# Fitting a minibinder to a flavodoxin-like fold

A phenylalanine in a surface loop is the landmark of this site, on a flavodoxin-like fold domain-containing protein from Gammaproteobacteria. Other loops contribute a tyrosine, an aspartate and neighbouring tryptophans. All structures and binding effects described here are computed, not measured.

Target sequence: MRNVLILNGNPKQQSLCHTISNTYQSGLTPVHNIRRLDLESMAFDPDLSGGYDSSKTLEPSLLEFQKMLLWADHITIVSPIWWGGIPAKLKGLMDRSLLPGFAFKYESGNPNVIPLLEGKTSQLILTMDAPEEYAQVQADPVLAQLNQFTLQFCGIECLEPVFLCSASFVDNDKIVDWQANVRELASRMV

Starting binder, 66 residues: MSRRERLMEAMRAVLRALAEYQRDPSPETRRRLTKAYHALAEAAKVADPEEREIALRVYQLLNQNQ

Computed backbone of the complex, before any changes:
Amino acid sequence: MRNVLILNGNPKQQSLCHTISNTYQSGLTPVHNIRRLDLESMAFDPDLSGGYDSSKTLEPSLLEFQKMLLWADHITIVSPIWWGGIPAKLKGLMDRSLLPGFAFKYESGNPNVIPLLEGKTSQLILTMDAPEEYAQVQADPVLAQLNQFTLQFCGIECLEPVFLCSASFVDNDKIVDWQANVRELASRMV
Amino acid sequence: MSRRERLMEAMRAVLRALAEYQRDPSPETRRRLTKAYHALAEAAKVADPEEREIALRVYQLLNQNQ
């Protein structure tokens, strides 16, 4: 039994990521506790305009994300690739929520960062309109930014990502195969 | 028409079909875009390194519509 957070990281209404998030959720076994966030429904200012130099009040959606992330043993993030990265609002969620004292900390004079989210796992499901032969090169900048330099920095163990290729251009039986694969992936959560 | 010329025409066809779909989202313009996409994906299977770089730019643009 695990606490599983599902984050639909596409800010668009009625996105393919929304559909894939539903499919993933339906594949989780009933023994797990499941919570869902859809970025499209979250209201917050994505602009960390003062960096860490000034306090910025956390909106209720950011506090809710922090609470759900602490509760979670695992987070699955479903995202498109926009301009070689994650959507600005998803990046803004990371910028505004993964703050010093919550996700990591320093001690003065110590160059070592102390991660605060150890013991958690994540999985990234990327939708892209590149075919499989081009998937890795399109995904690599996203994996570096989100997995290596954001989530892993905070102590989260990033599991093997899933690439959903040619995502806007598959026929109905190919979409069914994707959904079966996503459902099966979710069913393997132990 | 050379292999490179066929690939470039497939890319132009995707861009034209995308523009038509964005101007008039309909089942027919969607169908034409999907057909152009599959022709590009097929032509791009045998692309050399320079051609792959160009194809990546088209795929990047298409990603923006997700």

The binder meets the site with its second helix, third helix and final residue. Residues numbered 80 and above are the target's; lower numbers are the binder's unless marked otherwise. Each mutant is compared with its parent, the best design so far.

## Lysine 45 to arginine, arginine 52 to aspartate, leucine 56 to isoleucine

The complex with this mutant is predicted to be far weaker than the parent's, and no reliable pose emerges. In the parent, Lys45 grazes Glu133, Arg52 hydrogen-bonds to that residue's backbone and lies against Tyr134, and Leu56 covers Tyr134, Val137 and Gln138. A short, acidic aspartate near Glu133 is a plausible liability, but the changes cannot be separated.

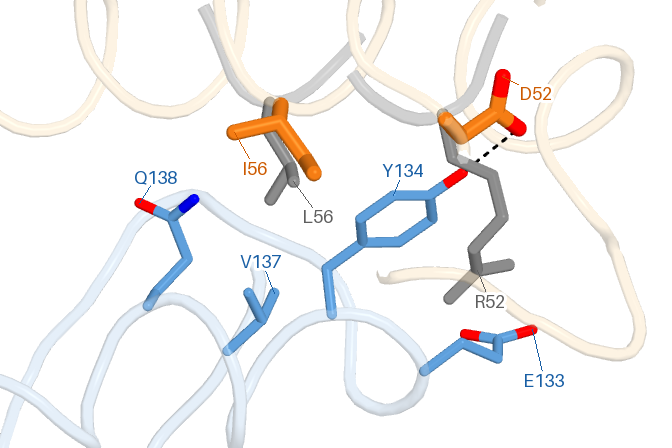
Leucine 56 to isoleucine and arginine 52 to aspartate near Glu133, Tyr134, Val137 and Gln138, with old side chains gray, new ones orange and target residues blue. Only one of the repeated predictions is pictured each time, with dashes for its possible hydrogen bonds; the description keeps to bonds found in a majority of the models.

## Alanine 44 to phenylalanine, glutamine 64 to tyrosine, glutamine 66 to arginine

Predicted affinity falls steeply, leaving the binder's placement uncertain. The parent holds Ala44 against Tyr134, Gln64 against Trp82 and Trp83, and terminal Gln66 in hydrogen bonds with Thr127 and Asp129. Every replacement is larger, so crowding is a possible cause.

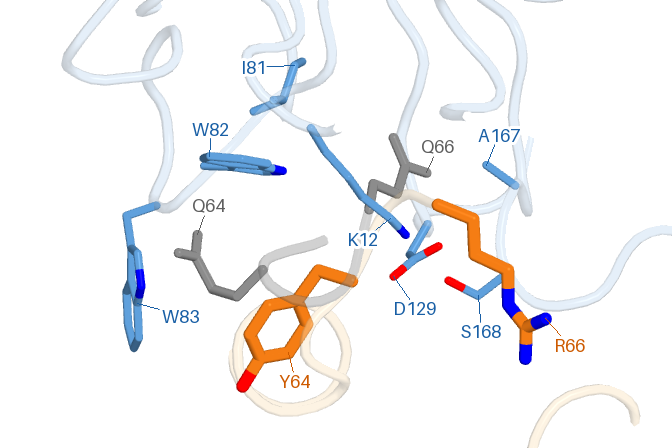
Glutamine 66 to arginine and glutamine 64 to tyrosine, with target Lys12, Trp82, Trp83 and Asp129.

## Histidine 38 to tryptophan, leucine 56 to glutamine, asparagine 63 to aspartate

The binder bearing these changes outperforms the parent in the model. Trp38, in the second helix, keeps histidine's hydrogen bond to the Phe169 backbone and spreads its larger ring onto Ser166 and Val170. Gln56 still touches Tyr134 and Val137. Asp63 retains the bond to the Asp129 backbone, but loses the one to Gln138 and brings like charges together.

The broader aromatic contact may outweigh that repulsion, though no change is tested alone. This mutant becomes the parent.

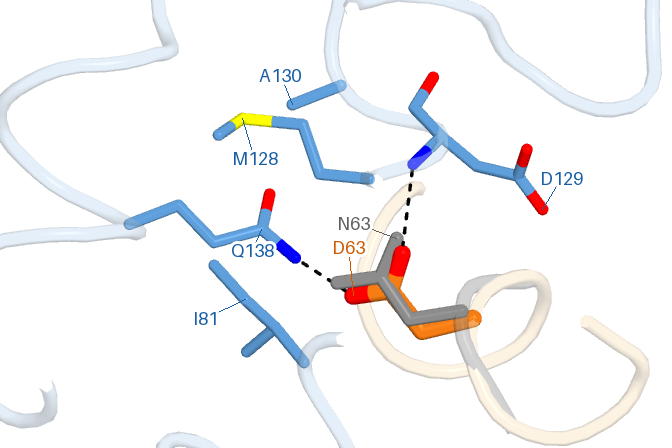
Asparagine 63 to aspartate among Ile81, Met128, Asp129, Ala130 and Gln138.

## Tyrosine 37 to phenylalanine, tryptophan 38 to phenylalanine, glutamine 64 to glycine

This mutant is predicted to lower affinity sharply and has no dependable docking position. The parent's Tyr37 hydrogen-bonds to Ser166 and the Asp129 backbone, Trp38 to the Phe169 backbone, and Gln64 to the Trp83 backbone. None of the replacements has a side chain able to make these bonds, and glycine may also loosen the third helix.

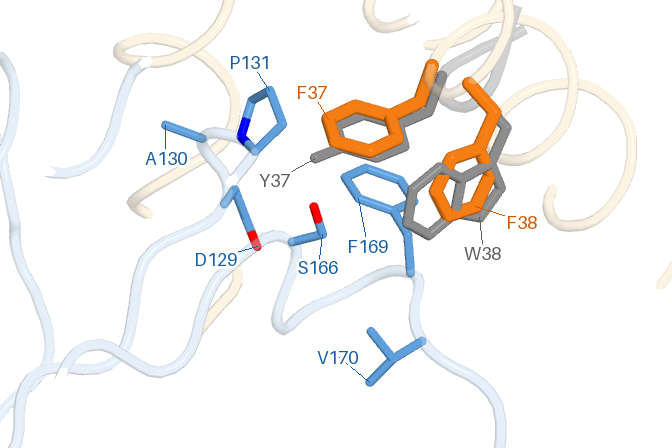
Tyrosine 37 and tryptophan 38 to phenylalanine, beside Asp129, Ser166, Phe169 and Val170.

## Threonine 34 to phenylalanine

With phenylalanine here, the design is likely a poorer binder than the parent. Both side chains rest on Phe169, but the mutant loses the bond from Arg30 to the Ser168 backbone and the contact between Trp38 and Val170. The ring seems to disturb its neighbours, and a bond gained between Gln64 and Trp83 does not compensate.

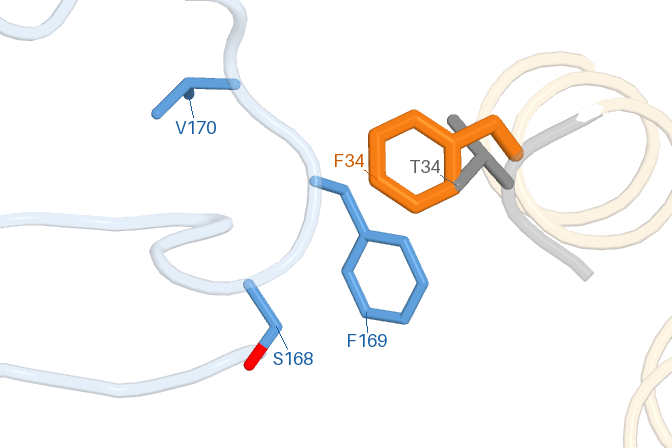
Threonine 34 to phenylalanine next to Ser168, Phe169 and Val170.

## Arginine 30 to lysine, alanine 55 to valine, asparagine 65 to leucine

The modelled complex is tighter than the parent's. Lys30 preserves arginine's contacts with Ser168 and Phe169, and Val55 offers Tyr134 a larger nonpolar side chain. Leu65 keeps the backbone bond to target Lys12 and newly reaches Phe169. Nearby, Asp63 settles against Ile81, Gln66 trades its bond to Asp129 for the Met128 backbone, and Gln64 releases the Trp83 backbone.

Better nonpolar coverage of the target's rings could explain the gain, although the credit cannot be divided. All three changes carry forward.

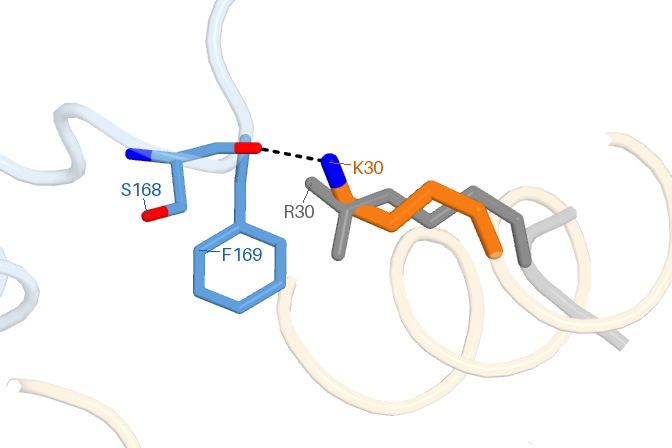
Arginine 30 to lysine beside Ser168 and Phe169.

## Glutamine 56 to leucine

Computed affinity stays about level with the parent's. Gln56 now hydrogen-bonds to Gln138, whereas the restored leucine lies across Tyr134, Val137 and Gln138. Polar bonding and nonpolar contact appear to trade evenly at this third-helix position. Glutamine stays.

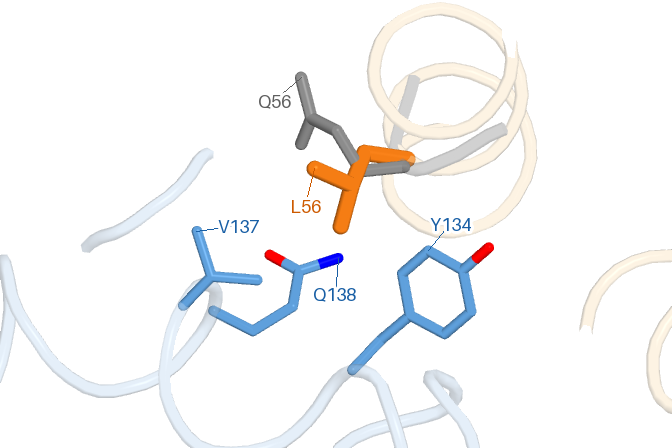
Glutamine 56 to leucine facing Tyr134, Val137 and Gln138.

## Alanine 41 to glycine, arginine 52 to histidine, tyrosine 59 to tryptophan

The binder carrying this set is predicted to underperform the parent. Gly41 gives up alanine's contact with Pro131, and His52 stays on Tyr134 but loses arginine's bond to the Glu133 backbone. Trp59 touches Ala130, Pro131 and Tyr134, just as tyrosine does. Asp63 gains a bond to Gln138 while the Gln56 backbone loses its own. The shortened side chains may be responsible, since the bigger ring finds no new partner.

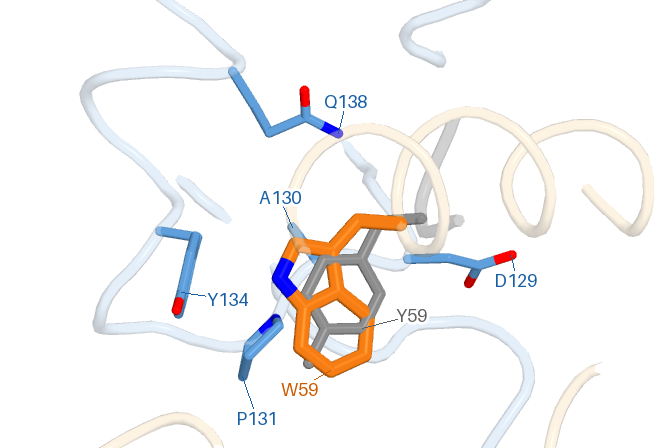
Tyrosine 59 to tryptophan near Ala130, Pro131 and Tyr134.

## Glutamine 60 to threonine

This change is predicted to enhance affinity greatly. Gln60, in the third helix, only brushes Trp83 and Gln138. Thr60 sits against Trp83 and hydrogen-bonds to Gln138, and Gln56 also closes onto Gln138. Threonine's methyl and hydroxyl groups plausibly suit a spot between an aromatic ring and an amide, with less flexibility to lose on binding. This mutant is the new parent.

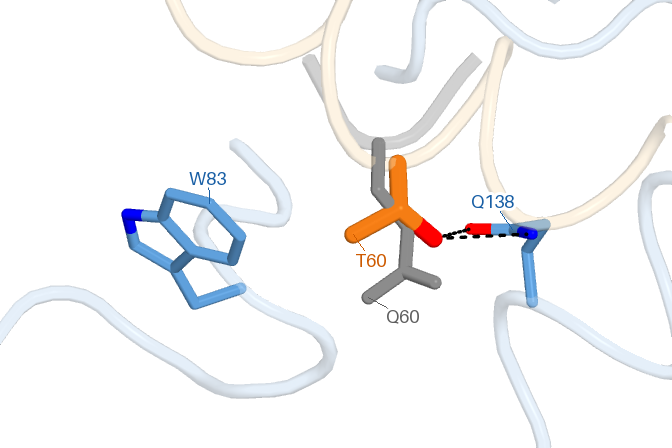
Glutamine 60 to threonine beside Trp83 and Gln138.

## Glutamine 66 to glutamate

Glutamate at the terminus likely makes a far poorer binder. Gln66 nestles against Pro80, Thr127 and Met128, hydrogen-bonding to Thr127 and the backbones of Ile81 and Met128. Glu66 shifts toward target Leu16, Ala167 and Ser168, bonding to the serine, with its charge close to Asp129. Gln56 also loses its hold on Gln138.

The side chains are nearly the same size, so the likely causes are charge repulsion and the loss of the amide as a hydrogen-bond donor.

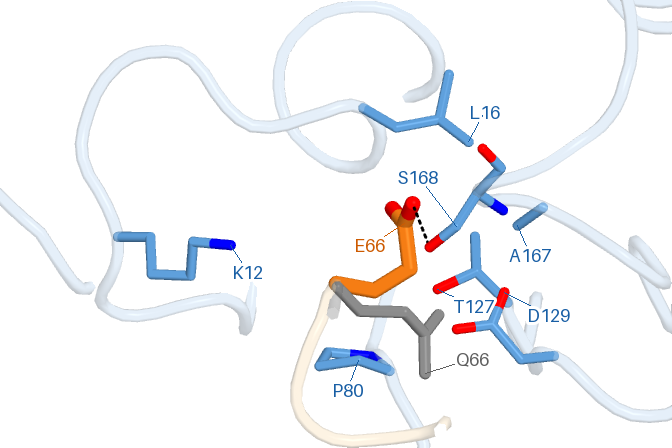
Glutamine 66 to glutamate among Pro80, Thr127, Asp129, Ala167 and Ser168.

## Alanine 44 to methionine, alanine 47 to valine, leucine 62 to asparagine

The complex is expected to be much weaker than the parent's, and the model cannot settle on its arrangement. Ala44 normally meets Tyr134 through both packing and a backbone hydrogen bond, loop residue Ala47 skims the same ring, and Leu62 leans on Phe169. Added bulk near Tyr134 or added polarity near Phe169 could each do harm.

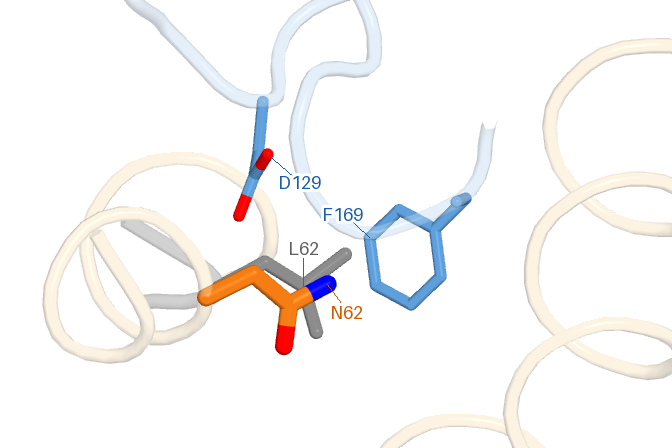
Leucine 62 to asparagine near Asp129 and Phe169.

## Tyrosine 37 to isoleucine, tryptophan 38 to isoleucine, leucine 62 to lysine

Computed affinity drops far below the parent's, with no trustworthy bound structure. All three original residues press on Phe169. Isoleucine offers neither the flat faces nor the hydrogen-bonding groups of Tyr37 and Trp38, and lysine brings charge to a nonpolar contact. Together they probably dismantle this cluster.

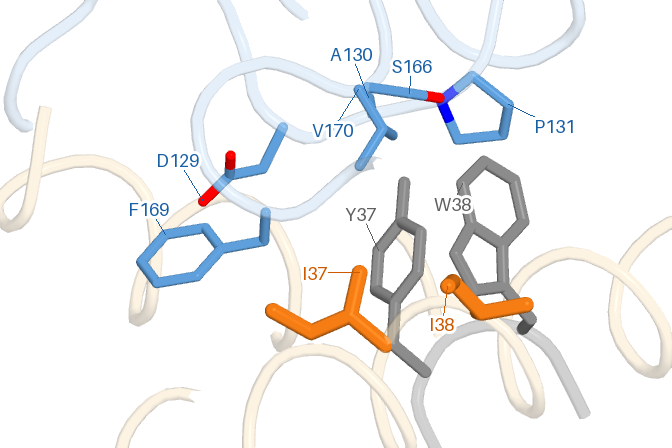
Tyrosine 37 and tryptophan 38 to isoleucine, with Asp129, Ser166, Phe169 and Val170.

## Threonine 34 to valine, alanine 47 to tryptophan, leucine 62 to asparagine

This binder falls far short of the parent in the prediction, and its pose is unresolved. Thr34 and Leu62 both touch Phe169 in the parent, while Ala47 sits at the edge of Tyr134. Every mutant replacing Leu62 fares badly, which suggests that its nonpolar contact matters, but each carries other changes, here including a bulky tryptophan in a loop.

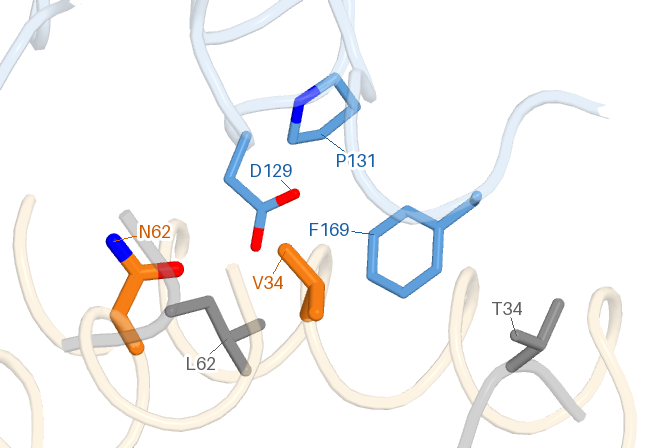
Leucine 62 to asparagine and threonine 34 to valine, near Asp129, Pro131 and Phe169.

## Tryptophan 38 to arginine, aspartate 48 to asparagine, isoleucine 54 to glutamine

The calculation classes this mutant as affinity-lowering. Arg38 scarcely reaches Phe169, giving up tryptophan's packing and backbone hydrogen bond. Positions 48 and 54 make no lasting target contact before or after. The missing ring is the most direct explanation, though effects on the binder's own fold remain possible.

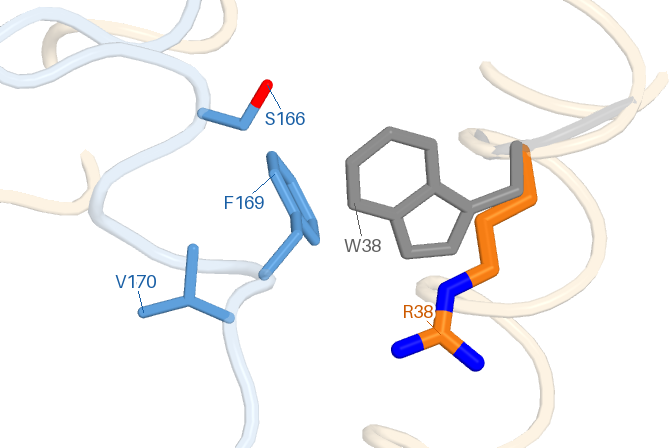
Tryptophan 38 to arginine beside Ser166, Phe169 and Val170.

## Tyrosine 37 to tryptophan

Tryptophan here likely gives a much poorer binder than the parent. Trp37 keeps the bond to the Asp129 backbone and adds contact with Pro131, but loses tyrosine's hydrogen bond to Ser166. Its neighbour Trp38 also stops packing against Phe169. The position seems to need both tyrosine's size and its hydroxyl.

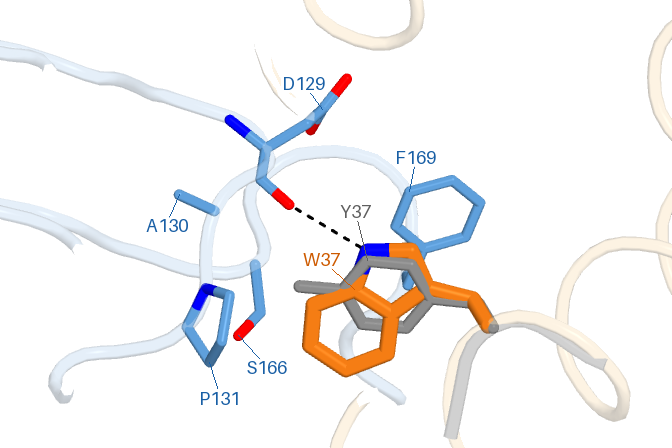
Tyrosine 37 to tryptophan among Asp129, Pro131, Ser166 and Phe169.

## What the target wants from a binder

The best design is the mutant that introduces Thr60, and it also carries Lys30, Trp38, Val55, Gln56, Asp63 and Leu65. It is predicted to bind far better than the start, with a confidently modelled interface.

Final sequence: MSRRERLMEAMRAVLRALAEYQRDPSPETKRRLTKAYWALAEAAKVADPEEREIVQRVYTLLDQLQ

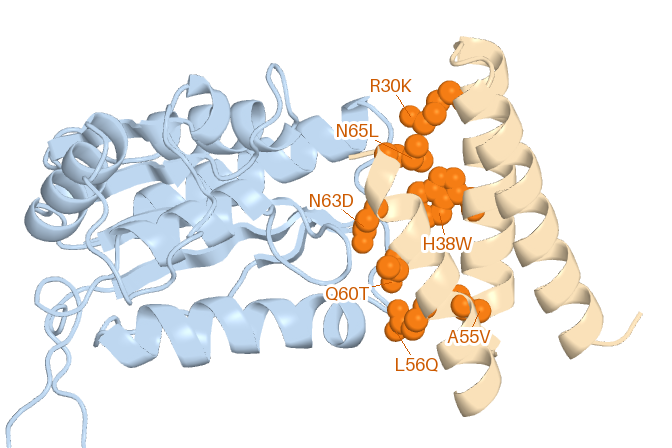
The whole final complex, with the target pale blue, the binder pale orange and side chains that differ from the start as orange spheres.

Around Phe169, the predictions favor hydrogen-bonding aromatics, tyrosine at 37 and tryptophan at 38, supported by leucines at 62 and 65 and a small residue at 34. Along Pro131 and Tyr134, the favored design keeps alanines at 41 and 44, arginine at 52, valine at 55 and tyrosine at 59, though these are examined only in combinations. Position 56 accepts glutamine or leucine.

Single changes give the clearest guidance. The predictions favor compact threonine at 60, between Trp83 and Gln138, and neutral glutamine at 66, beside Thr127 and Met128. They argue against an acidic side chain at 66, a ring at 34 and a larger ring at 37.